Target, a MerR family DNA-binding transcriptional regulator from Succinivibrionaceae (possibly one domain of it): MNKIISIGQAAKLLGVHVQTIRNWEKSGKLKPDSISPGGTRRYNLEHILQLSGKEIPVQSDNRYTVA

Starting design, an 81-residue minibinder: PSDDERHEALLDKSEAAYAMARKASPGELRRVLRIARRVHREIRDAMIRLVLSEDQRDELAGEFGAMGRTIRRLERQIAAQ

Backbone model:
């Protein structure tokens, strides 16, 4: 219920590259639930699982194929 | 556990340590300081030993710095007792 996860784990669950999640944060499509004192983005596991069961529209540039 | 799982566990331990330090009563300060120091060492060791992506390394480096600041704050609070 209160499990939080890193951007890397969120990316795995959503089936996207980490950069896609970064781009979603910039565009406002997905925000972290908190940012640690060390700057780590943290996401609620149940929220990410719910999103992973719903197709997320990816209309912005997909950067995981760009060097 | 895998290096990815160890990295994630350290992030979880860091979050717990920050929360304990924020809420610590005067009687808890030394216990929380010991926990924070242990987590700080574990992060350092992980950055040396684990195979981490650039993002994972950056995250642990940030948590290392923040945990260091937390340790110094706890030490000041104890010294003020």
């Amino acid at each position: 219920m209160n499990k939080i996860i890193s951007i890397g784990q969120a990316a795995k669950l959503l089936g996207v590259h980490v950069q896609t999640i970064r781009n979603w944060e910039k565009s406002g499509k997905l925000k972290p639930d908190s940012i640690s004192p060390g700057g780590t983005r943290r996401y609620n596991l149940e929220h990410i699982l719910q999103l992973s069961g719903k197709e997320i529209p990816v209309q912005s540039d997909n950067r995981y194929t760009v060097a | 556990p895998s290096d990815d799982e160890r990295h994630e566990a350290l992030l979880d331990k860091s979050e717990a340590a920050y929360a304990m330090a924020r809420k610590a009563s005067p009687g808890e300060l030394r216990r929380v300081l010991r926990i924070a120091r242990r987590v700080h060492r574990e992060i350092r060791d992980a950055m040396i030993r684990l195979v981490l992506s650039e993002d994972q390394r950056d995250e642990l480096a940030g948590e290392f710095g923040a945990m260091g600041r937390t340790i110094r704050r706890l030490e000041r609070q104890i010294a003020a007792q």

The site combines helical residues of the target (among them Q9, K12, V18 and R22), loop residues I4 to S6, and a stretch from S36 to R42 where two strands are joined by a turn at P37 and G38. The binder approaches with helices 1 and 3. Each swap is made on the current lead, initially the starting design, and judged against it. All structures, and all gains, losses and ties in affinity, are computed rather than measured.

## Step 1: E8I + E63N

Binder E8, in helix 1, hydrogen-bonds to the side chain and backbone of target S6 and rests against Q9. Binder E63, in helix 3, hydrogen-bonds to target S36 and T40 and lies against G38.

The double variant is predicted to bind much more weakly and is dropped. It has no reliable placement on the target. Isoleucine's side chain cannot hydrogen-bond, and asparagine is shorter than glutamate and uncharged, so either swap could be responsible.

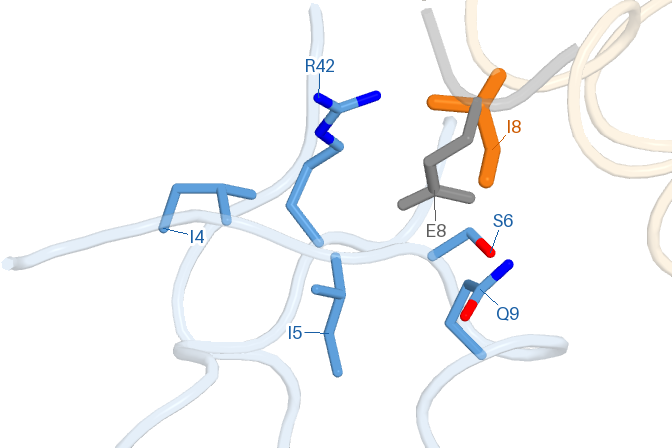
E8I near target S6, Q9 and R42, with the old side chain in gray, the new one in orange and target residues in blue. The close-ups each come from a single predicted structure, whose polar contacts are dashed; a bond that most other predictions lack is treated as absent in the text.

## Step 2: E59D

Binder E59, in helix 3, sits against target T40. Aspartate keeps the charge on a side chain one carbon shorter.

This swap is expected to reduce affinity and is set aside. D59 still meets T40, but contacts shift elsewhere: binder D55 gains target V18, while binder D12 loses its salt bridge to target K3 and binder E15 leaves target I4. The helix 1 losses may outweigh the gain.

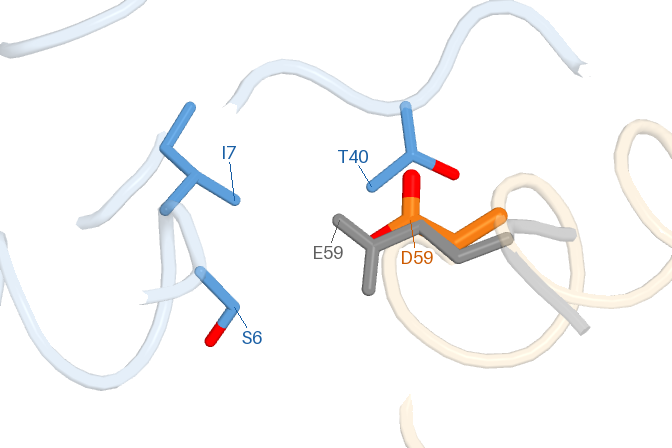
E59D beside target S6, I7 and T40.

## Step 3: S14T + E59D

The same aspartate swap, at the position facing target T40, now comes with a change to binder S14, a helix 1 residue with no lasting target contact.

The pair is predicted to bind more tightly and becomes the current lead. T14 makes no lasting contact either, and the shifts of step 2 recur, but binder E63 adds hydrogen bonds to the backbone of target G38 and T40. Since E59D alone is computed to be unfavorable, S14T makes the difference in this background, perhaps by subtly adjusting how the helices sit. S14T is not tested by itself.

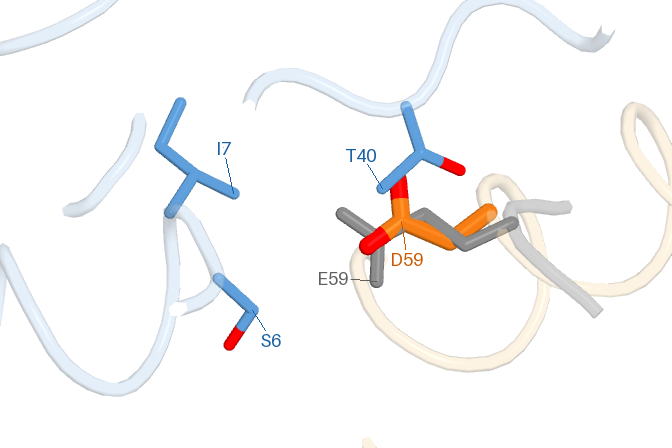
E59D, from the pair S14T + E59D, with target S6, I7 and T40.

## Step 4: E15R + E63R

In the current lead, binder E15 of helix 1 only grazes target S36 and R42, while binder E63 hydrogen-bonds to S36, T40 and the backbone of G38 and T40. Both swaps reverse a charge.

The combination is computed to be unfavorable, and the lead stays. The binder adopts a different pose, in which neither arginine holds a target contact. Arginine cannot accept hydrogen bonds as E63 does, and at position 15 it may be repelled by target R42; the two effects cannot be separated here.

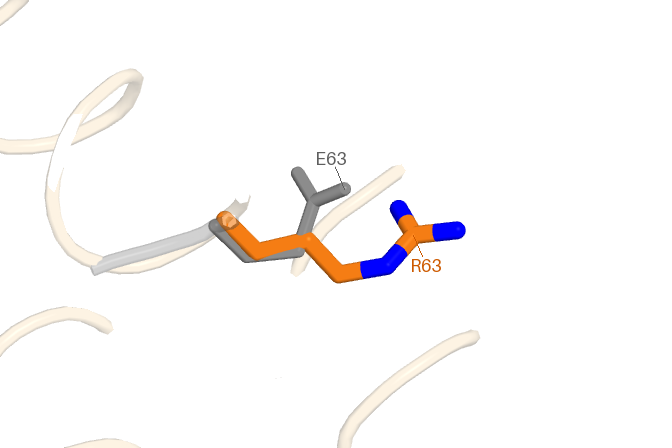
E63R with the old binder laid onto the new pose, where no target residue is close enough to be drawn.

## Step 5: E63H

Here binder E63 changes alone, exchanging the carboxylate that engages target S36, G38 and T40 for an imidazole ring.

A large loss of affinity is expected, so the swap is discarded. The variant finds no dependable binding position. Histidine can hydrogen-bond, but its rigid, mostly neutral ring probably cannot meet the hydroxyl and backbone groups around this turn as a carboxylate does.

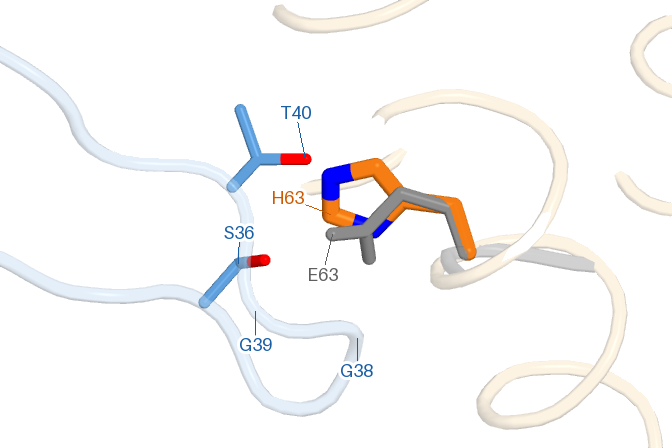
E63H laid onto the earlier design's pose, beside target S36, G38, G39 and T40.

## Step 6: E63Q

Glutamine has nearly the size and shape of binder E63, and offers an amide to the same target residues, S36, G38 and T40.

This variant is predicted to bind far more weakly and is not kept. Its position on the target is uncertain. The amide removes the charge and replaces an accepting oxygen with a donating NH2. Together with histidine, this suggests that the turn needs a charged acceptor, and that matching the length is insufficient.

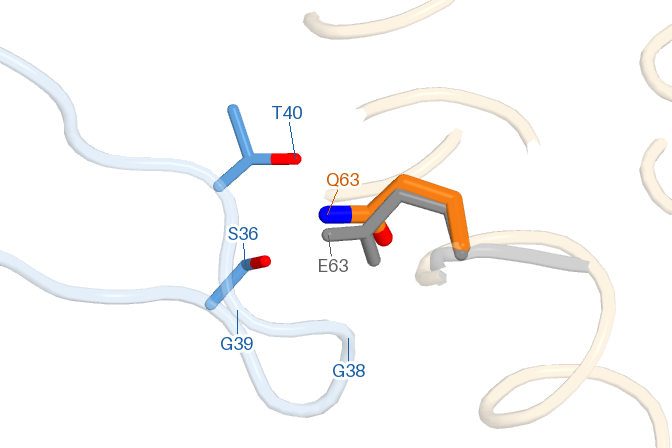
E63Q laid onto the earlier design's pose, with target S36, G38, G39 and T40.

## Step 7: L11A

Binder L11, in helix 1, nestles against target T40 and R42. Alanine trims it to a methyl group.

The swap is computed to be strongly unfavorable, and leucine stays. A11 loses T40 and only brushes R42. Threonine's methyl group and the carbon chain of arginine give these polar residues some nonpolar surface, which leucine probably covers and alanine leaves exposed.

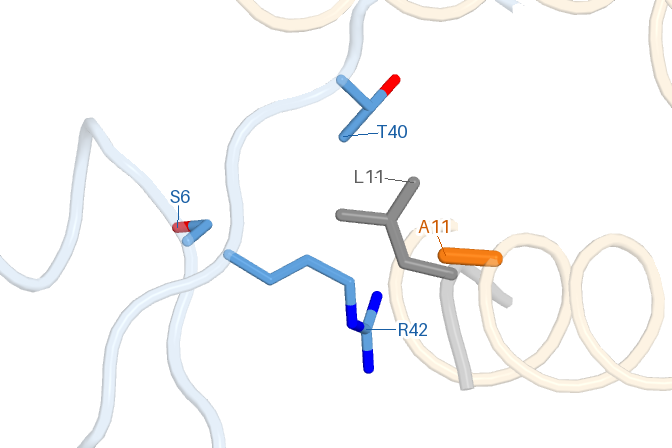
L11A opposite target S6, T40 and R42.

## Step 8: E15V + D55N

Binder E15 lightly touches target S36 and R42, and binder D55, in helix 3, leans on target V18. Each swap removes a negative charge.

Together they are expected to reduce affinity sharply, and neither is carried forward. No trustworthy pose emerges. Lost attraction to the target's arginines is one possibility, as is valine's modest helix propensity, but the pair does not show which swap matters.

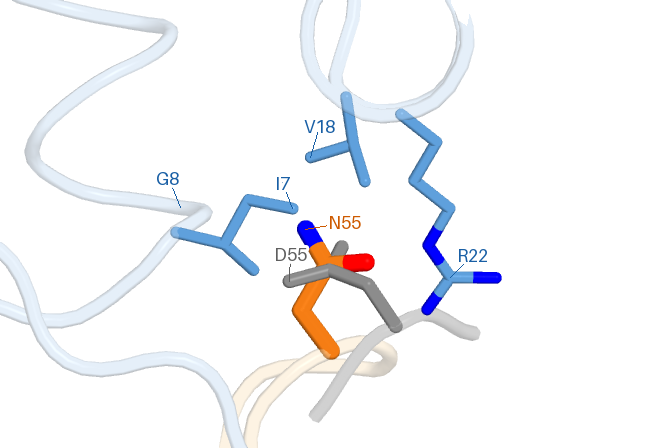
D55N near target I7, G8, V18 and R22.

## Step 9: E15I

Binder E15, with its faint contact to target S36 and R42, now changes alone to a branched hydrocarbon.

The variant is predicted to bind more weakly, leaving the lead unchanged. I15 actually makes fuller contact with both residues. The likely cost is the missing negative charge near R42, which the added nonpolar contact does not repay.

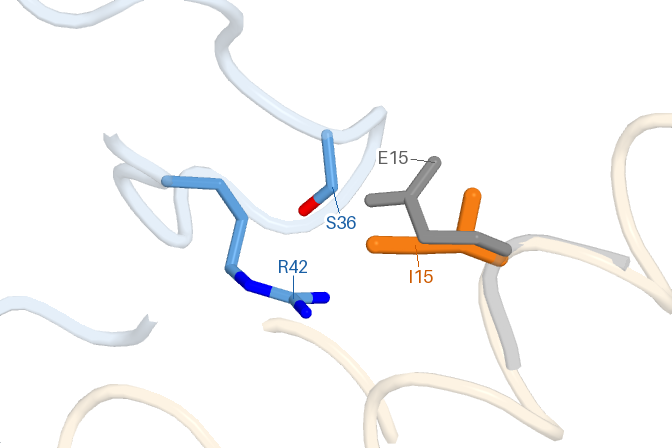
E15I alongside target S36 and R42.

## Step 10: D4N + E8Q

In the current lead, binder D4 of helix 1 just skims target Q9 and K12. Binder E8 hydrogen-bonds to target S6, lies against Q9 and forms a salt bridge with R42. Both acids become their amides.

This pair is computed to be unfavorable and is passed over. N4 has no persistent contact, and Q8 trades the glutamate's partners for a hydrogen bond to the backbone of target I4. Binder E15 settles against R42. Losing the E8 network is a plausible cause, though D4N may contribute.

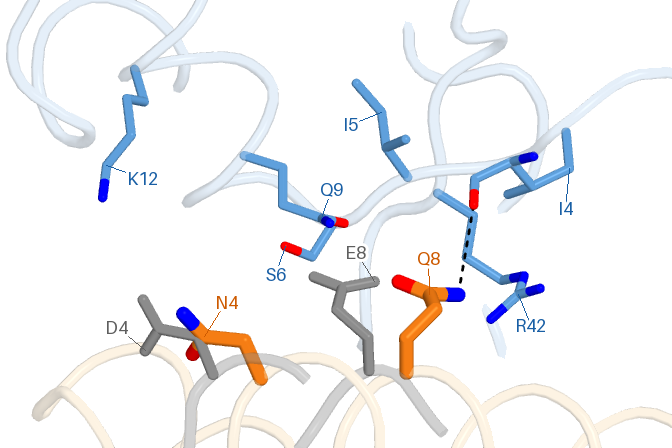
D4N + E8Q with target I4, I5, S6, Q9, K12 and R42.

## Step 11: Y18W + R69Y

Binder Y18, in helix 1, lays its ring against target P37, which binder R69 in helix 3 only just reaches. Both swaps place new aromatic rings around this proline.

Much weaker binding is predicted, and the pair is dropped. W18 still contacts P37, while Y69 has no stable target partner. Aromatic rings often suit proline, and these small contact changes do not explain so large a loss.

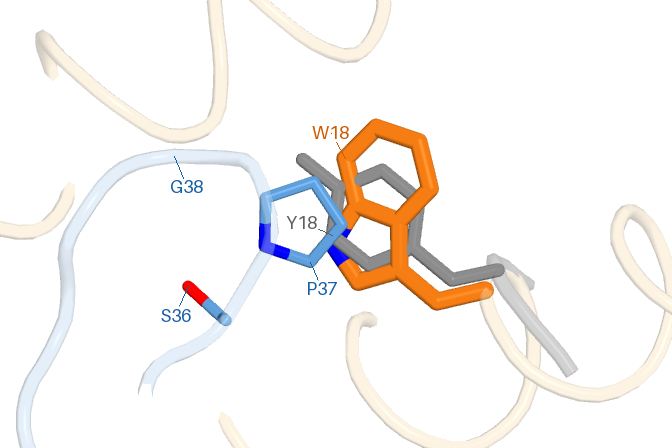
Y18W beside target S36, P37 and G38.

## Step 12: E15H

Histidine puts a polar ring in place of binder E15, at its glancing contact with target S36 and R42.

The swap is expected to reduce affinity greatly and is not adopted. Yet H15 rests on both residues and hydrogen-bonds to R42. As with isoleucine, closer contact apparently cannot replace a negative charge, although the contacts do not explain why histidine fares worse.

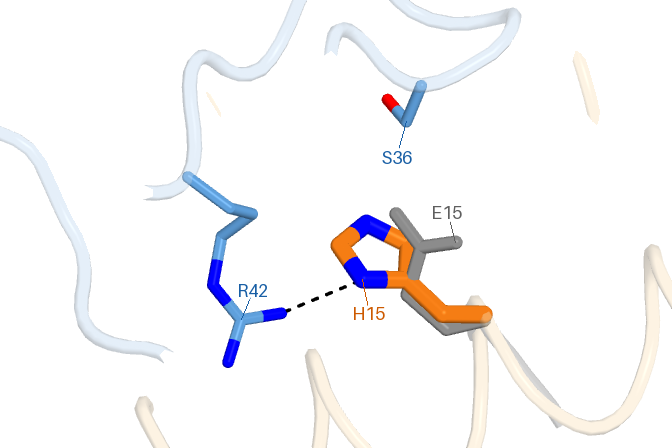
E15H next to target S36 and R42.

## Step 13: E15D

Aspartate shortens binder E15 by one carbon, keeping a carboxylate in the position that skirts target S36 and R42.

The swap is expected to enhance affinity, and this variant becomes the current lead. D15 forms a salt bridge with R42. The shorter, less flexible side chain probably holds its charge where the arginine can use it. That reading fits the other swaps here, since arginine, valine, isoleucine and histidine all give up the charge.

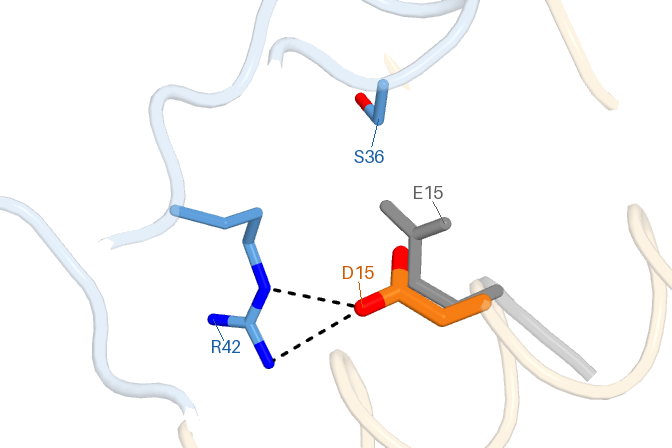
E15D with target S36 and R42.

## Step 14: E8N

Binder E8 hydrogen-bonds to the side chain and backbone of target S6, touches Q9 and pairs with R42. Asparagine is both shorter and neutral.

On its own, this swap is computed to be highly unfavorable, so glutamate stays. The binder can no longer be placed with confidence. Asparagine cannot form the salt bridge and probably cannot span S6 and R42, consistent with the earlier pairs containing E8I and E8Q.

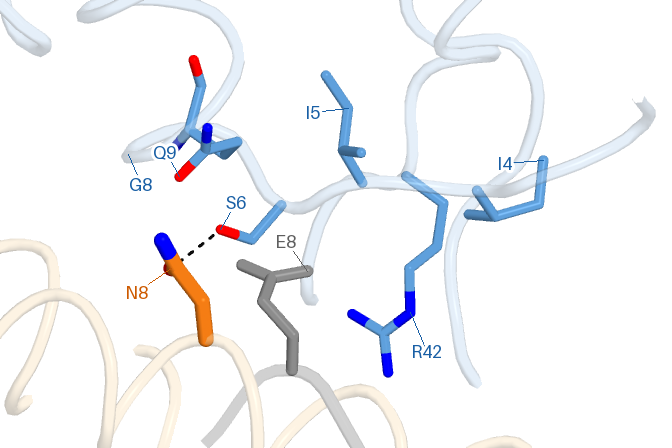
E8N among target I4, I5, S6, G8, Q9 and R42.

## Step 15: E8D + L11E

Binder E8, which links target S6, Q9 and R42, is shortened with its charge intact. Binder L11, which covers target T40 and R42, becomes an acid.

The variant is predicted to bind much more weakly and is discarded. No convincing arrangement of the complex is found. D8 may fall short of its partners, and E11 puts a charge on a nonpolar contact already flanked by binder acids. Either could account for the loss.

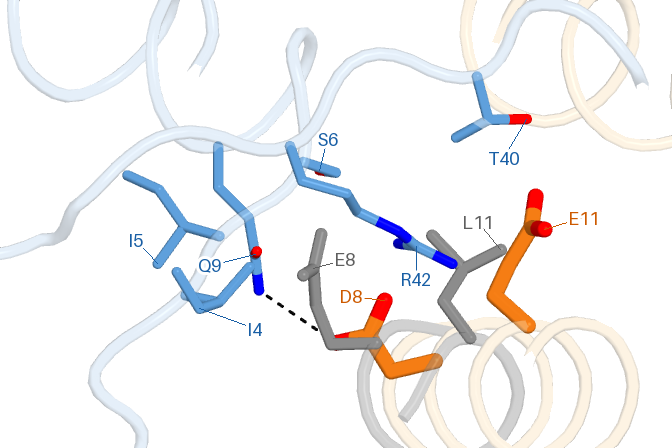
E8D + L11E facing target I4, I5, S6, Q9, T40 and R42.

## Step 16: D55A

Binder D55 rests against target V18; the salt bridge to R22 that it makes in the starting design is not among its contacts in the current lead. Alanine removes the carboxylate.

Predicted affinity is about the same, and the lead keeps D55. A55 still touches V18, and the backbone of binder D59 gains a hydrogen bond to target T40. The charge appears dispensable here. This hints that E15V is the costlier swap in step 8, though asparagine is never tested alone.

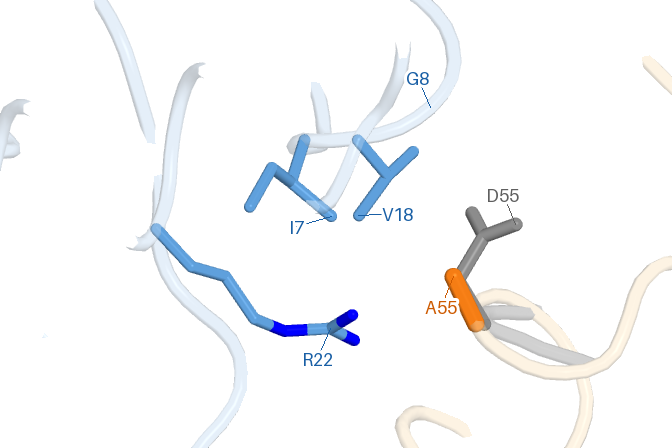
D55A near target I7, G8, V18 and R22.

## The final design

The best design overall is the lead from step 13, carrying S14T + E15D + E59D. It is predicted to bind much more tightly than the start, with a confidently modelled interface.

Final sequence: PSDDERHEALLDKTDAAYAMARKASPGELRRVLRIARRVHREIRDAMIRLVLSEDQRDDLAGEFGAMGRTIRRLERQIAAQ

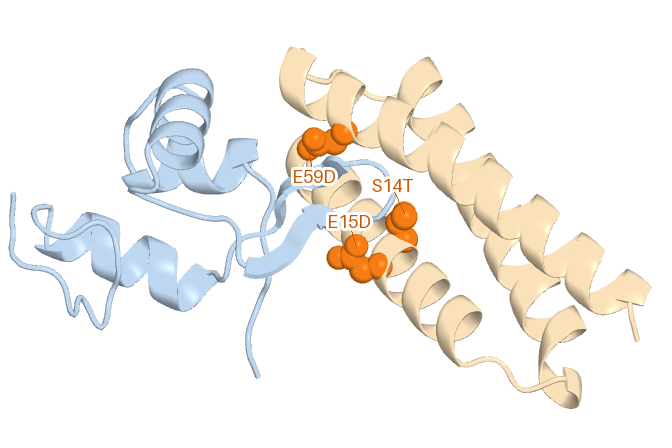
The whole final complex, with the target in pale blue, the binder in pale orange and the side chains that differ from the start as orange spheres.

## What this target wants

The predictions favor acids placed at the right distance from their partners. Binder position 63 needs glutamate to engage target S36, T40 and the backbone at the G38 turn. Position 8 also favors glutamate, spanning target S6 and R42, whereas position 15 favors the shorter aspartate. With binder D12, these helix 1 acids gather around target R42.

Nonpolar contacts complete the modelled interface: binder L11 covers target T40 and R42, and binder Y18 and A66 meet target P37. Binder D59, against target T40, is favored when accompanied by T14, and position 55 tolerates alanine against target V18.

The predictions argue against neutralizing or reversing the charges at binder positions 8, 15 and 63, shrinking L11, or combining W18 with Y69. At position 15 especially, they favor a well-placed salt bridge over a side chain that merely touches more of the target.